# Side-chain substitutions in a nanobody directed at elongation factor 1-beta

The surface covered by the binder lay on elongation factor 1-beta from Halobacteria, and comprised a stretch of β-strand with an adjoining loop and helix. It presented leucine side chains among aspartates and an arginine. The binder was a nanobody of 126 residues.

Target sequence: MAITDTDTEQTTTTVTAVLAVRIPDSAGDDLATDAECRLGRIEGVRAVTIDGLRDLEPRFTATLVTVAVTIESGAAVEDLREGLSDAVCVDTVDRLVANG

Starting nanobody: EVQLQASGGGLVQAGGSLRLSCAASGRTSIILITAWFRQAPGKEREFVTAILSIGKVQSYTDSVKGRFTISRDNAKNTVYLEMNSLKPEDTAVYYCATAKELLFKLLPSVGLYDYWGQGTQVTVSS

Structure prediction before any mutation:
């Protein structure tokens, strides 16, 4: 098996995904900036771009925001999936696909 | 499935104010974002501003910042554009439009928007 990004240089893998992110209503006005900030704190995430919005669902003290994202990561795709799935702010992880 | 009615245009002197309304009916639950566009004679349709269904403003074009305010009334399914300190350059037909999905790169693009209202004329004289 070929050696991958996790094994050598500081190569960044680009992945796209659709994530449902829980944004507290007390957060700032810009949903994309807030989502970017929260997602950027997740282990394995080096950078996040919020490409678009797919859905907004009001909750009690928060809004569940479904975002299309591009993530730069040094982690293997499966480790990134696990990190995103385990994050408190992330409800669902869909369509996580590595840049070919 | 979504019908939009834009209203509130008129003739006003420079420095004056107008409030435009965009009333939505039909399947309004699919609306994610509502935008105002304007088209001056001989020019292409220009993005002015947009607001998410939850009431968060997404953007204002630079030429209207500080003078125009977009807002929405959830109970009436209506979006407003309050226009203050109007200038002759603001003269245009104003259109409201909605989309069910948002790609941020396409926010100012007419192609993002699925449903369009008929325009309302704003004329600023001086």
């Amino acid at each position: 098996m070929a050696i991958t990004d996790t094994d050598t240089e500081q190569t960044t893998t680009t992945v796209t995904a659709v994530l449902a992110v829980r944004i507290p209503d007390s957060a700032g006005d810009d949903l994309a900036t807030d989502a970017e900030c929260r997602l950027g704190r997740i282990e394995g995430v080096r950078a996040v771009t919020i490409d678009g919005l797919r859905d907004l669902e009001p909750r009690f003290t928060a809004t569940l925001v479904t975002v299309a994202v591009t993530i730069e990561s040094g982690a293997a795709v499966e480790d990134l999936r696990e990190g995103l799935s385990d994050a408190v702010c992330v409800d669902t992880v869909d369509r996580l696909v590595a840049n070919g | 499935e979504v019908q939009l009615q834009a209203s509130g245009g008129g003739l006003v002197q420079a420095g004056g104010s107008l409030r435009l309304s965009c009333a939505a009916s039909g399947r309004t639950s699919i609306i994610l974002i509502t935008a105002w566009f304007r088209q001056a004679p001989g020019k292409e349709r220009e993005f002015v501003t947009a607001i998410l269904s939850i009431g968060k403003v997404q953007s204002y074009t630079d030429s209207v910042k500080g003078r125009f305010t977009i807002s929405r009334d959830n109970a009436k399914n209506t979006v407003y554009l309050e226009m203050n300190s109007l200038k002759p350059e603001d003269t245009a037909v104003y259109y409201c439009a909605t989309a069910k999905e948002l790609l941020f790169k396409l926010l100012p693009s007419v192609g993002l928007y699925d449903y369009w209202g008929q325009g309302t004329q704003v004329t600023v004289s001086s």

All structures, and all judgments of whether binding rose, fell or held, were computed rather than measured. Numbering is sequential along each chain and follows no antibody scheme.

In the starting model, binder Leu32 (CDR1) and Leu52 (CDR2) rested against target Leu53 and Leu56. Also in CDR2, Ile54 met target Leu56, and Lys56 met target Asp29 and Leu31. In CDR3, Glu101 lay against target Arg54, while Leu102 and Phe104 made backbone hydrogen bonds to the target strand. Each mutant carried substitutions in the nanobody and was compared with the best design so far, the incumbent.

## Leu32Ile and Leu103Asp

When Leu32Ile and Leu103Asp were introduced, predicted binding stayed about the same. Ile32 kept target Leu53 and Leu56 and added Arg54 and Asp55, while Asp103, like the leucine, only grazed target Asp51 and Gly52. Binder Leu102 gained a backbone hydrogen bond to target Arg54, but binder Lys56 lost target Leu31. Gains and losses may have cancelled, and the starting design remained the incumbent.

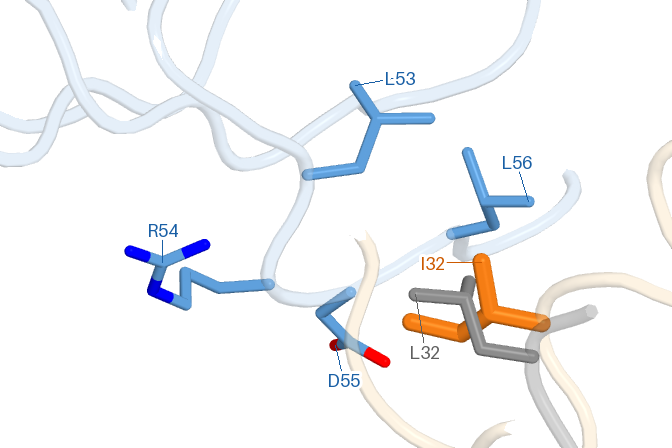
Leu32Ile beside target Leu53, Arg54, Asp55 and Leu56, with the old side chain gray, the new one orange and target residues blue. Only one of the repeated predictions is pictured each time, with dashes for its possible hydrogen bonds; the text follows the consensus of the predictions, so the two can differ.

## Lys56Tyr, Lys100Asp and Leu102Lys

After Lys56Tyr, Lys100Asp and Leu102Lys, predicted binding was greatly reduced, and the mutant was discarded. It could not be placed reliably on the target. Lys102 put a charge where leucine had covered target Leu53, and Tyr56 removed a positive charge near target Asp29. Either could have been costly, but neither was isolated.

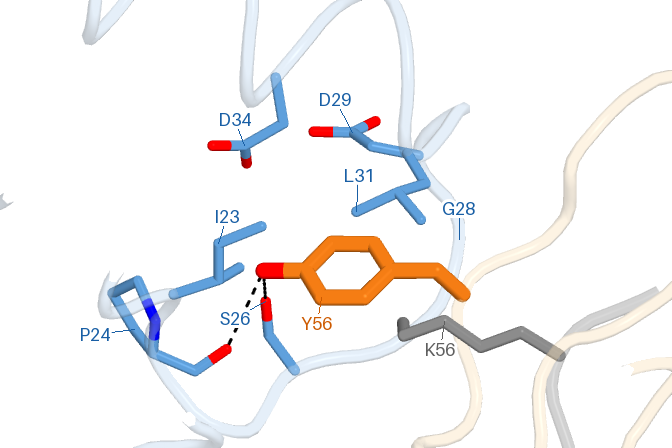
Lys56Tyr with nearby target residues, including Gly28, Asp29 and Leu31.

## Leu102Met and Phe104Tyr

Relative to the incumbent, Leu102Met with Phe104Tyr seemed to favor complex formation in the model, and this mutant became the incumbent. Met102 preserved both the packing and the backbone hydrogen bond with target Leu53. Tyr104 lay against target Ala32, Ile50, Gly52 and Leu53, and kept the backbone bond to Asp51 although it no longer packed there. Both substitutions conserved nonpolar bulk, but the contacts did not explain the gain.

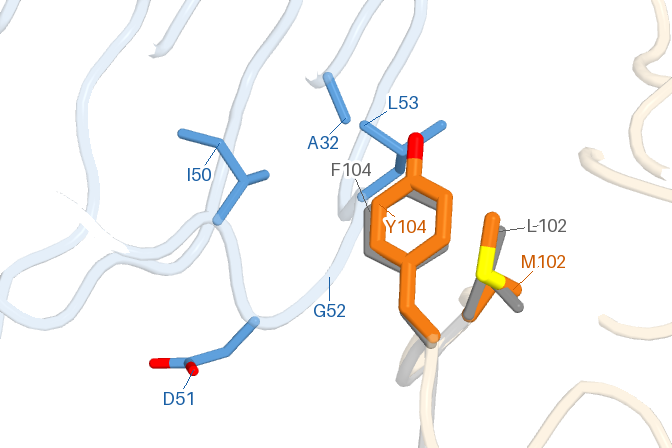
Phe104Tyr and Leu102Met against target Ala32 and the stretch from Ile50 to Leu53.

## Leu52Ile and Leu103Gln

The effect of Leu52Ile and Leu103Gln was a large fall in predicted binding, so neither was kept. Ile52 retained target Leu56 but exchanged Leu53 for Leu31, while Gln103 only brushed target Asp51, Gly52 and Arg54. Branching closer to the backbone may have spoiled the fit to target Leu53, although the glutamine could have contributed.

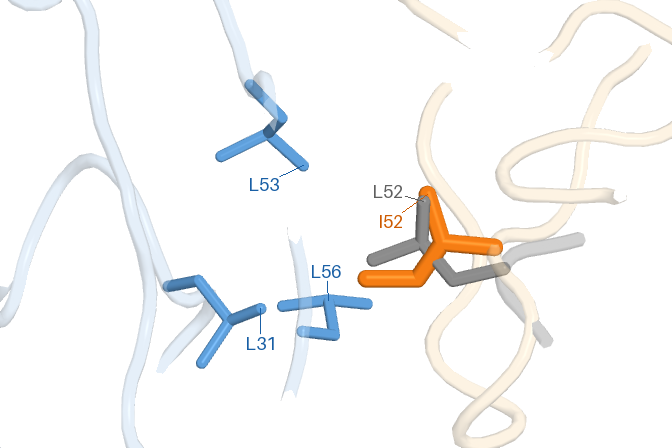
Leu52Ile among target Leu31, Leu53 and Leu56.

## Met102Trp and Tyr104Gln

With Met102Trp and Tyr104Gln, the predicted interface was far poorer than the incumbent's, and the pair was dropped. No dependable binding mode emerged. A rigid indole may have crowded target Leu53, and glutamine offered no ring to cover target Ala32 and Ile50.

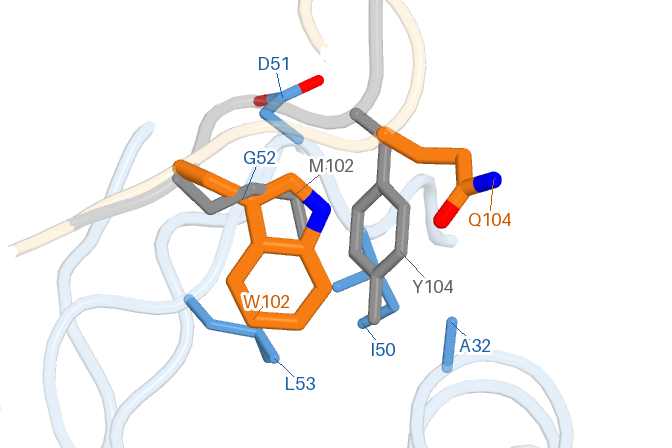
Tyr104Gln and Met102Trp, laid onto the earlier design's pose, near target Ala32, Ile50 and Leu53.

## Leu32Tyr, Ile54Leu and Tyr104Ile

Introducing Leu32Tyr, Ile54Leu and Tyr104Ile weakened predicted binding severely, leaving the incumbent in place. The model found no convincing arrangement of the complex. The first two substitutions reshaped side chains that had met target Leu56, and the third removed the ring beside target Ile50, so several packing defects were possible.

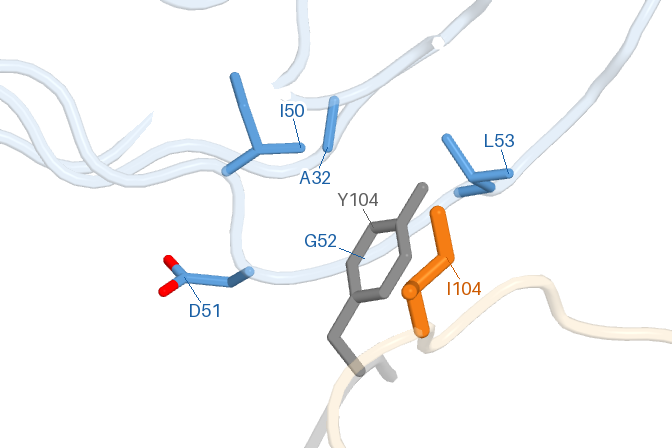
Tyr104Ile, laid onto the earlier design's pose, with target Ala32 and Ile50 to Leu53.

## Ile54Leu and Met102Ser

Binding after Ile54Leu and Met102Ser was predicted to be much reduced, and the mutant was set aside. Its position on the target was uncertain. Serine could in principle keep the backbone bond to target Leu53, but was probably too short to cover that side chain. Binder Leu54 might also have fitted target Leu56 less well.

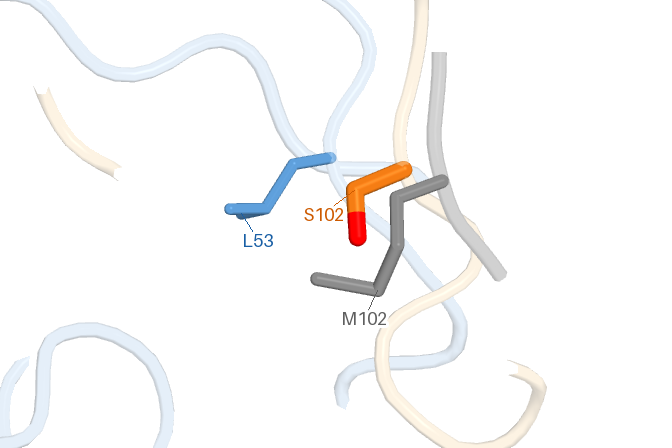
Met102Ser, laid onto the earlier design's pose, beside target Leu53.

## Leu103Asn

Compared with the incumbent, Leu103Asn alone appeared to disfavor the modelled complex, and it was not adopted. Like leucine, asparagine made only glancing contact with target Asp51 and Gly52. The amide found no hydrogen-bond partner on the target, so it may have given up nonpolar surface for nothing in return.

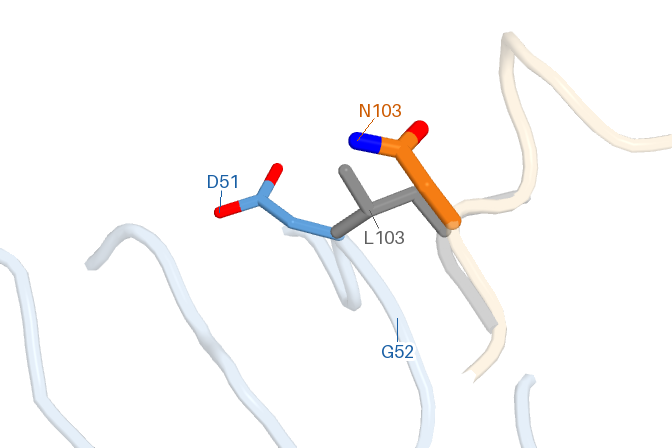
Leu103Asn near target Asp51 and Gly52.

## Ile30Ser, Lys100Asp and Leu106Glu

What Ile30Ser, Lys100Asp and Leu106Glu did together was raise predicted binding, and all three passed into the new incumbent. Binder positions 30 and 106 had no persistent target contact before or after, and position 100 still only skimmed target Arg54. Replacing a positive charge with a negative one near that arginine may have helped, but direct contacts gave no explanation and the credit could not be divided.

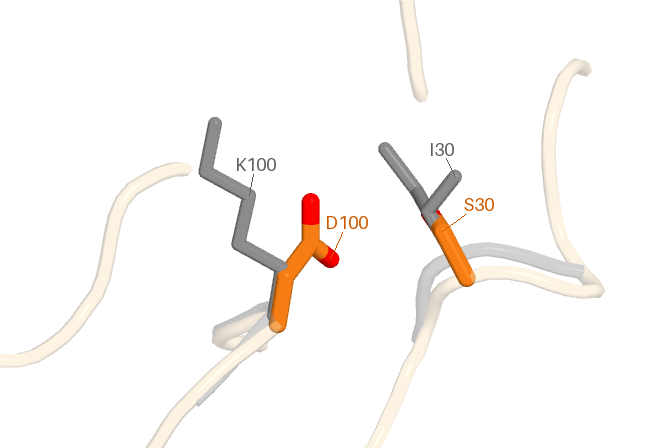
Lys100Asp and Ile30Ser, with no target residue close enough to be drawn.

## Leu32Phe, Leu103Met and Tyr104Phe

For Leu32Phe, Leu103Met and Tyr104Phe, the computed interface was much worse than the incumbent's, and the mutant was rejected. It had no well-defined placement. Phenylalanine at 104 had been accommodated in the starting design, and Leu103 was peripheral. Suspicion therefore fell on Phe32, whose ring may have been too bulky against target Leu53, Asp55 and Leu56.

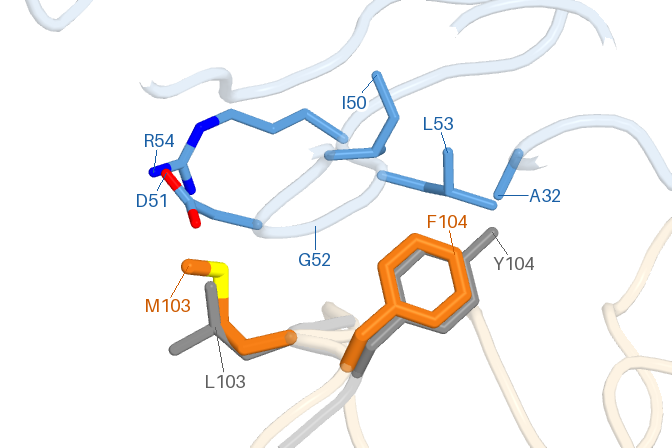
Tyr104Phe and Leu103Met beside target Ala32 and Ile50 to Arg54.

## Lys56His, Leu103Phe and Tyr104Ala

Once Lys56His, Leu103Phe and Tyr104Ala were introduced, predicted binding weakened sharply, and the incumbent stood. No credible complex was obtained. Alanine would have uncovered most of the patch around target Ala32 and Ile50. This was a plausible cause, although histidine also altered the contact with target Leu31, and Phe103 added bulk beside the target strand.

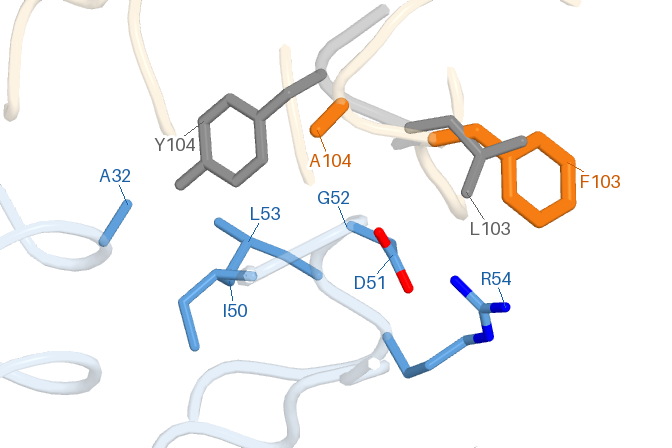
Tyr104Ala and Leu103Phe, laid onto the earlier design's pose, with target Ala32 and Ile50 to Arg54.

## Leu32Ile, Ile54Gln and Asp100Leu

Following Leu32Ile, Ile54Gln and Asp100Leu, predicted binding was far lower, and none was retained. Ile32 touched target Arg54 and Asp55 but lost Leu53 and Leu56, and Gln54 kept target Leu31 but lost Leu56. Binder Leu52 also left target Leu56, and binder Lys56 left target Leu31. Since Ile32 had been tolerated earlier, the polar glutamine may have loosened the leucine cluster, though Leu100 also removed a negative charge at the edge of target Arg54.

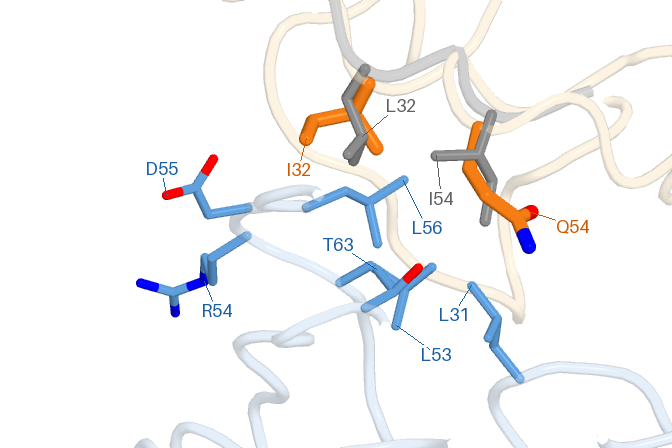
Leu32Ile and Ile54Gln with target Leu31, Leu53 to Leu56, and Thr63.

## Leu103Asn alongside Ser30, Asp100 and Glu106

Against the incumbent that now carried Ser30, Asp100 and Glu106, Leu103Asn seemed to favor the predicted complex, and it was carried forward. Where leucine had only grazed the strand, Asn103 hydrogen-bonded to target Arg54. Binder Met102 gained a backbone hydrogen bond to that arginine, and binder Leu32 packed against it. Binder Lys56 also bonded to the backbone of target Asp29.

The same substitution had been unfavorable before, so its value depended on the background. Perhaps replacing binder Lys100 with aspartate let target Arg54 settle within reach of the amide.

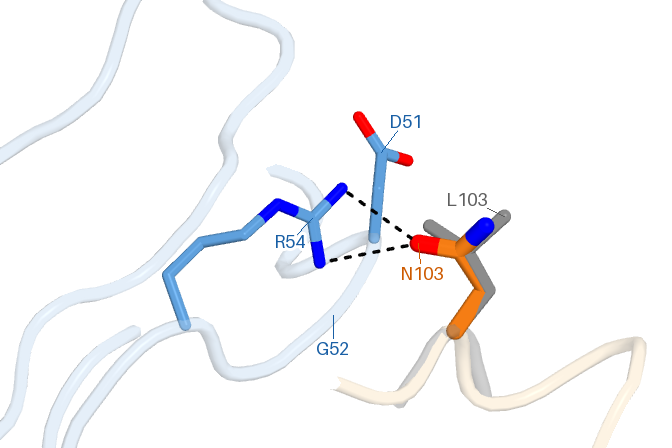
Leu103Asn with target Asp51, Gly52 and Arg54.

## Leu52Val, Ile54Leu and Asp100Glu

Together, Leu52Val, Ile54Leu and Asp100Glu cut predicted binding heavily and were abandoned. The model could not settle on a pose. Although each was chemically conservative, valine shortened the reach toward target Leu53 and Leu56, and Leu54 moved a branch point beside target Leu56. Glu100 kept the charge but lengthened the side chain. Their individual effects remained unresolved.

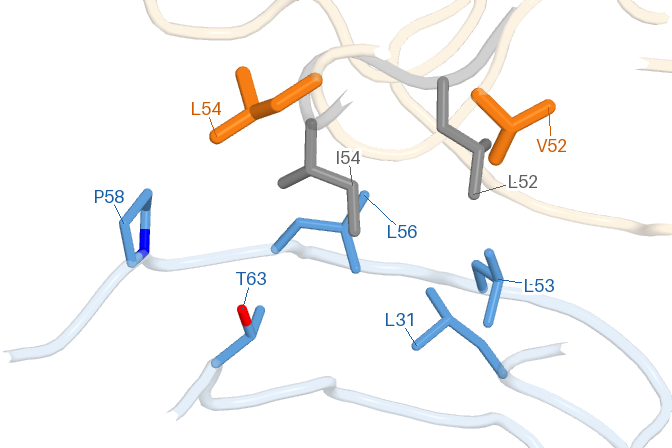
Leu52Val and Ile54Leu, laid onto the earlier design's pose, near target Leu31, Leu53 and Leu56.

## Asp100Trp

With Asp100Trp alone, the modelled interface was far inferior to the incumbent's, and aspartate stayed. Both side chains made only marginal contact with target Arg54, so direct packing did not account for the loss. Tryptophan may have disturbed the CDR3 conformation or removed a helpful charge near the arginine.

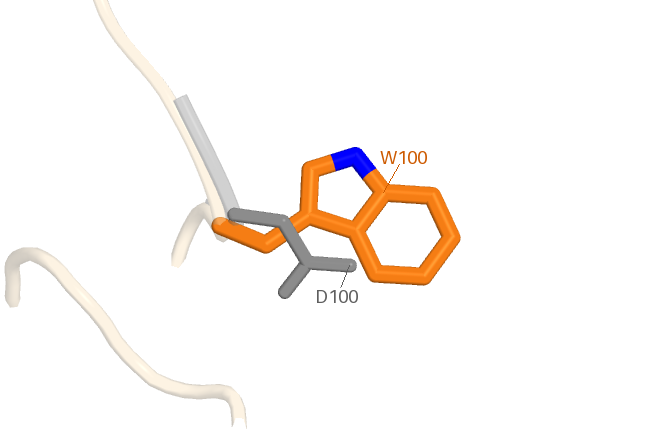
Asp100Trp, with no target residue near enough to be shown.

## Tyr104His

When Tyr104His was introduced alone, predicted binding weakened greatly, and tyrosine was retained. His104 kept only target Ala32, losing Ile50, Gly52, Leu53 and the backbone bond to Asp51. Binder Leu52 shifted from target Leu53 to Leu31, and binder Leu32 and Met102 lost their respective packing and hydrogen bond with target Arg54. The smaller, more polar ring apparently could not hold CDR3 against the strand.

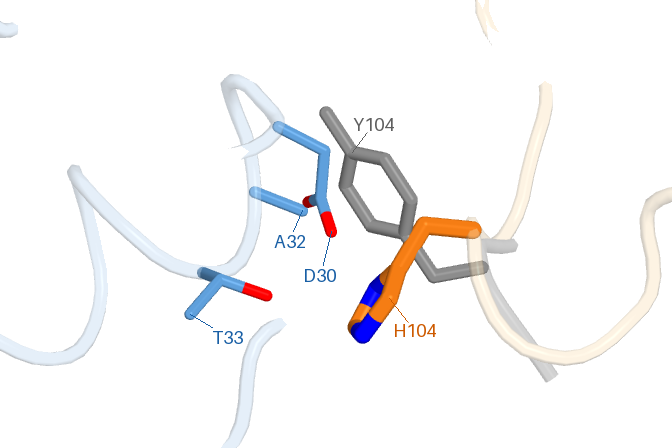
Tyr104His near target Asp30, Ala32 and Thr33, with the old binder laid onto the new pose.

## The resulting design and the target's preferences

The best design overall combined Ile30Ser, Lys100Asp, Leu102Met, Leu103Asn, Phe104Tyr and Leu106Glu. It was predicted to bind far better than the starting nanobody, through a confidently modelled interface.

Final nanobody: EVQLQASGGGLVQAGGSLRLSCAASGRTSSILITAWFRQAPGKEREFVTAILSIGKVQSYTDSVKGRFTISRDNAKNTVYLEMNSLKPEDTAVYYCATADEMNYKELPSVGLYDYWGQGTQVTVSS

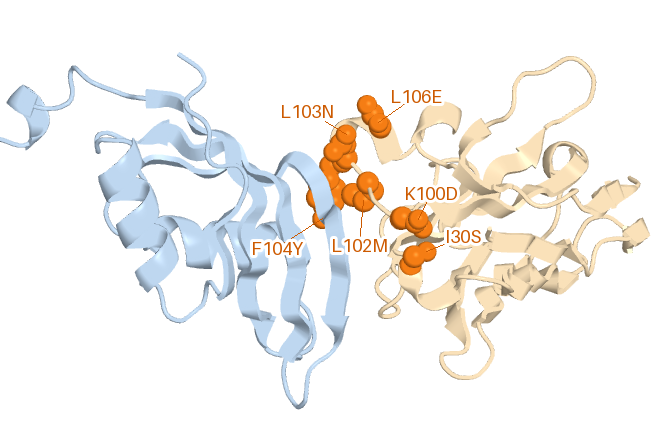
The whole final complex, with the target pale blue, the binder pale orange and side chains that differ from the start as orange spheres.

The predictions favored a CDR3 that paired with the target strand, through backbone bonds from binder 102 to target Leu53 and from binder 104 to target Asp51. Position 104 was best served by tyrosine or phenylalanine covering target Ala32, Ile50, Gly52 and Leu53, and position 102 by methionine or leucine. Binder Leu32, Leu52 and Ile54 supplied aliphatic packing around target Leu53 and Leu56, while binder Lys56 reached target Leu31 and the Asp29 backbone.

Around target Arg54, the models favored acidic and hydrogen-bonding groups: a salt bridge from binder Glu101, aspartate nearby at 100, and asparagine at 103, which helped only once Ser30, Asp100 and Glu106 were present.

The clearest substitutions to avoid were histidine at binder 104 and tryptophan at 100, each unfavorable alone. On the weaker evidence of combined substitutions, the predictions also disfavored aromatic rings at 32, reshaped or polar side chains at 52 and 54, very small, charged or bulky residues at 102, and loss of the ring at 104.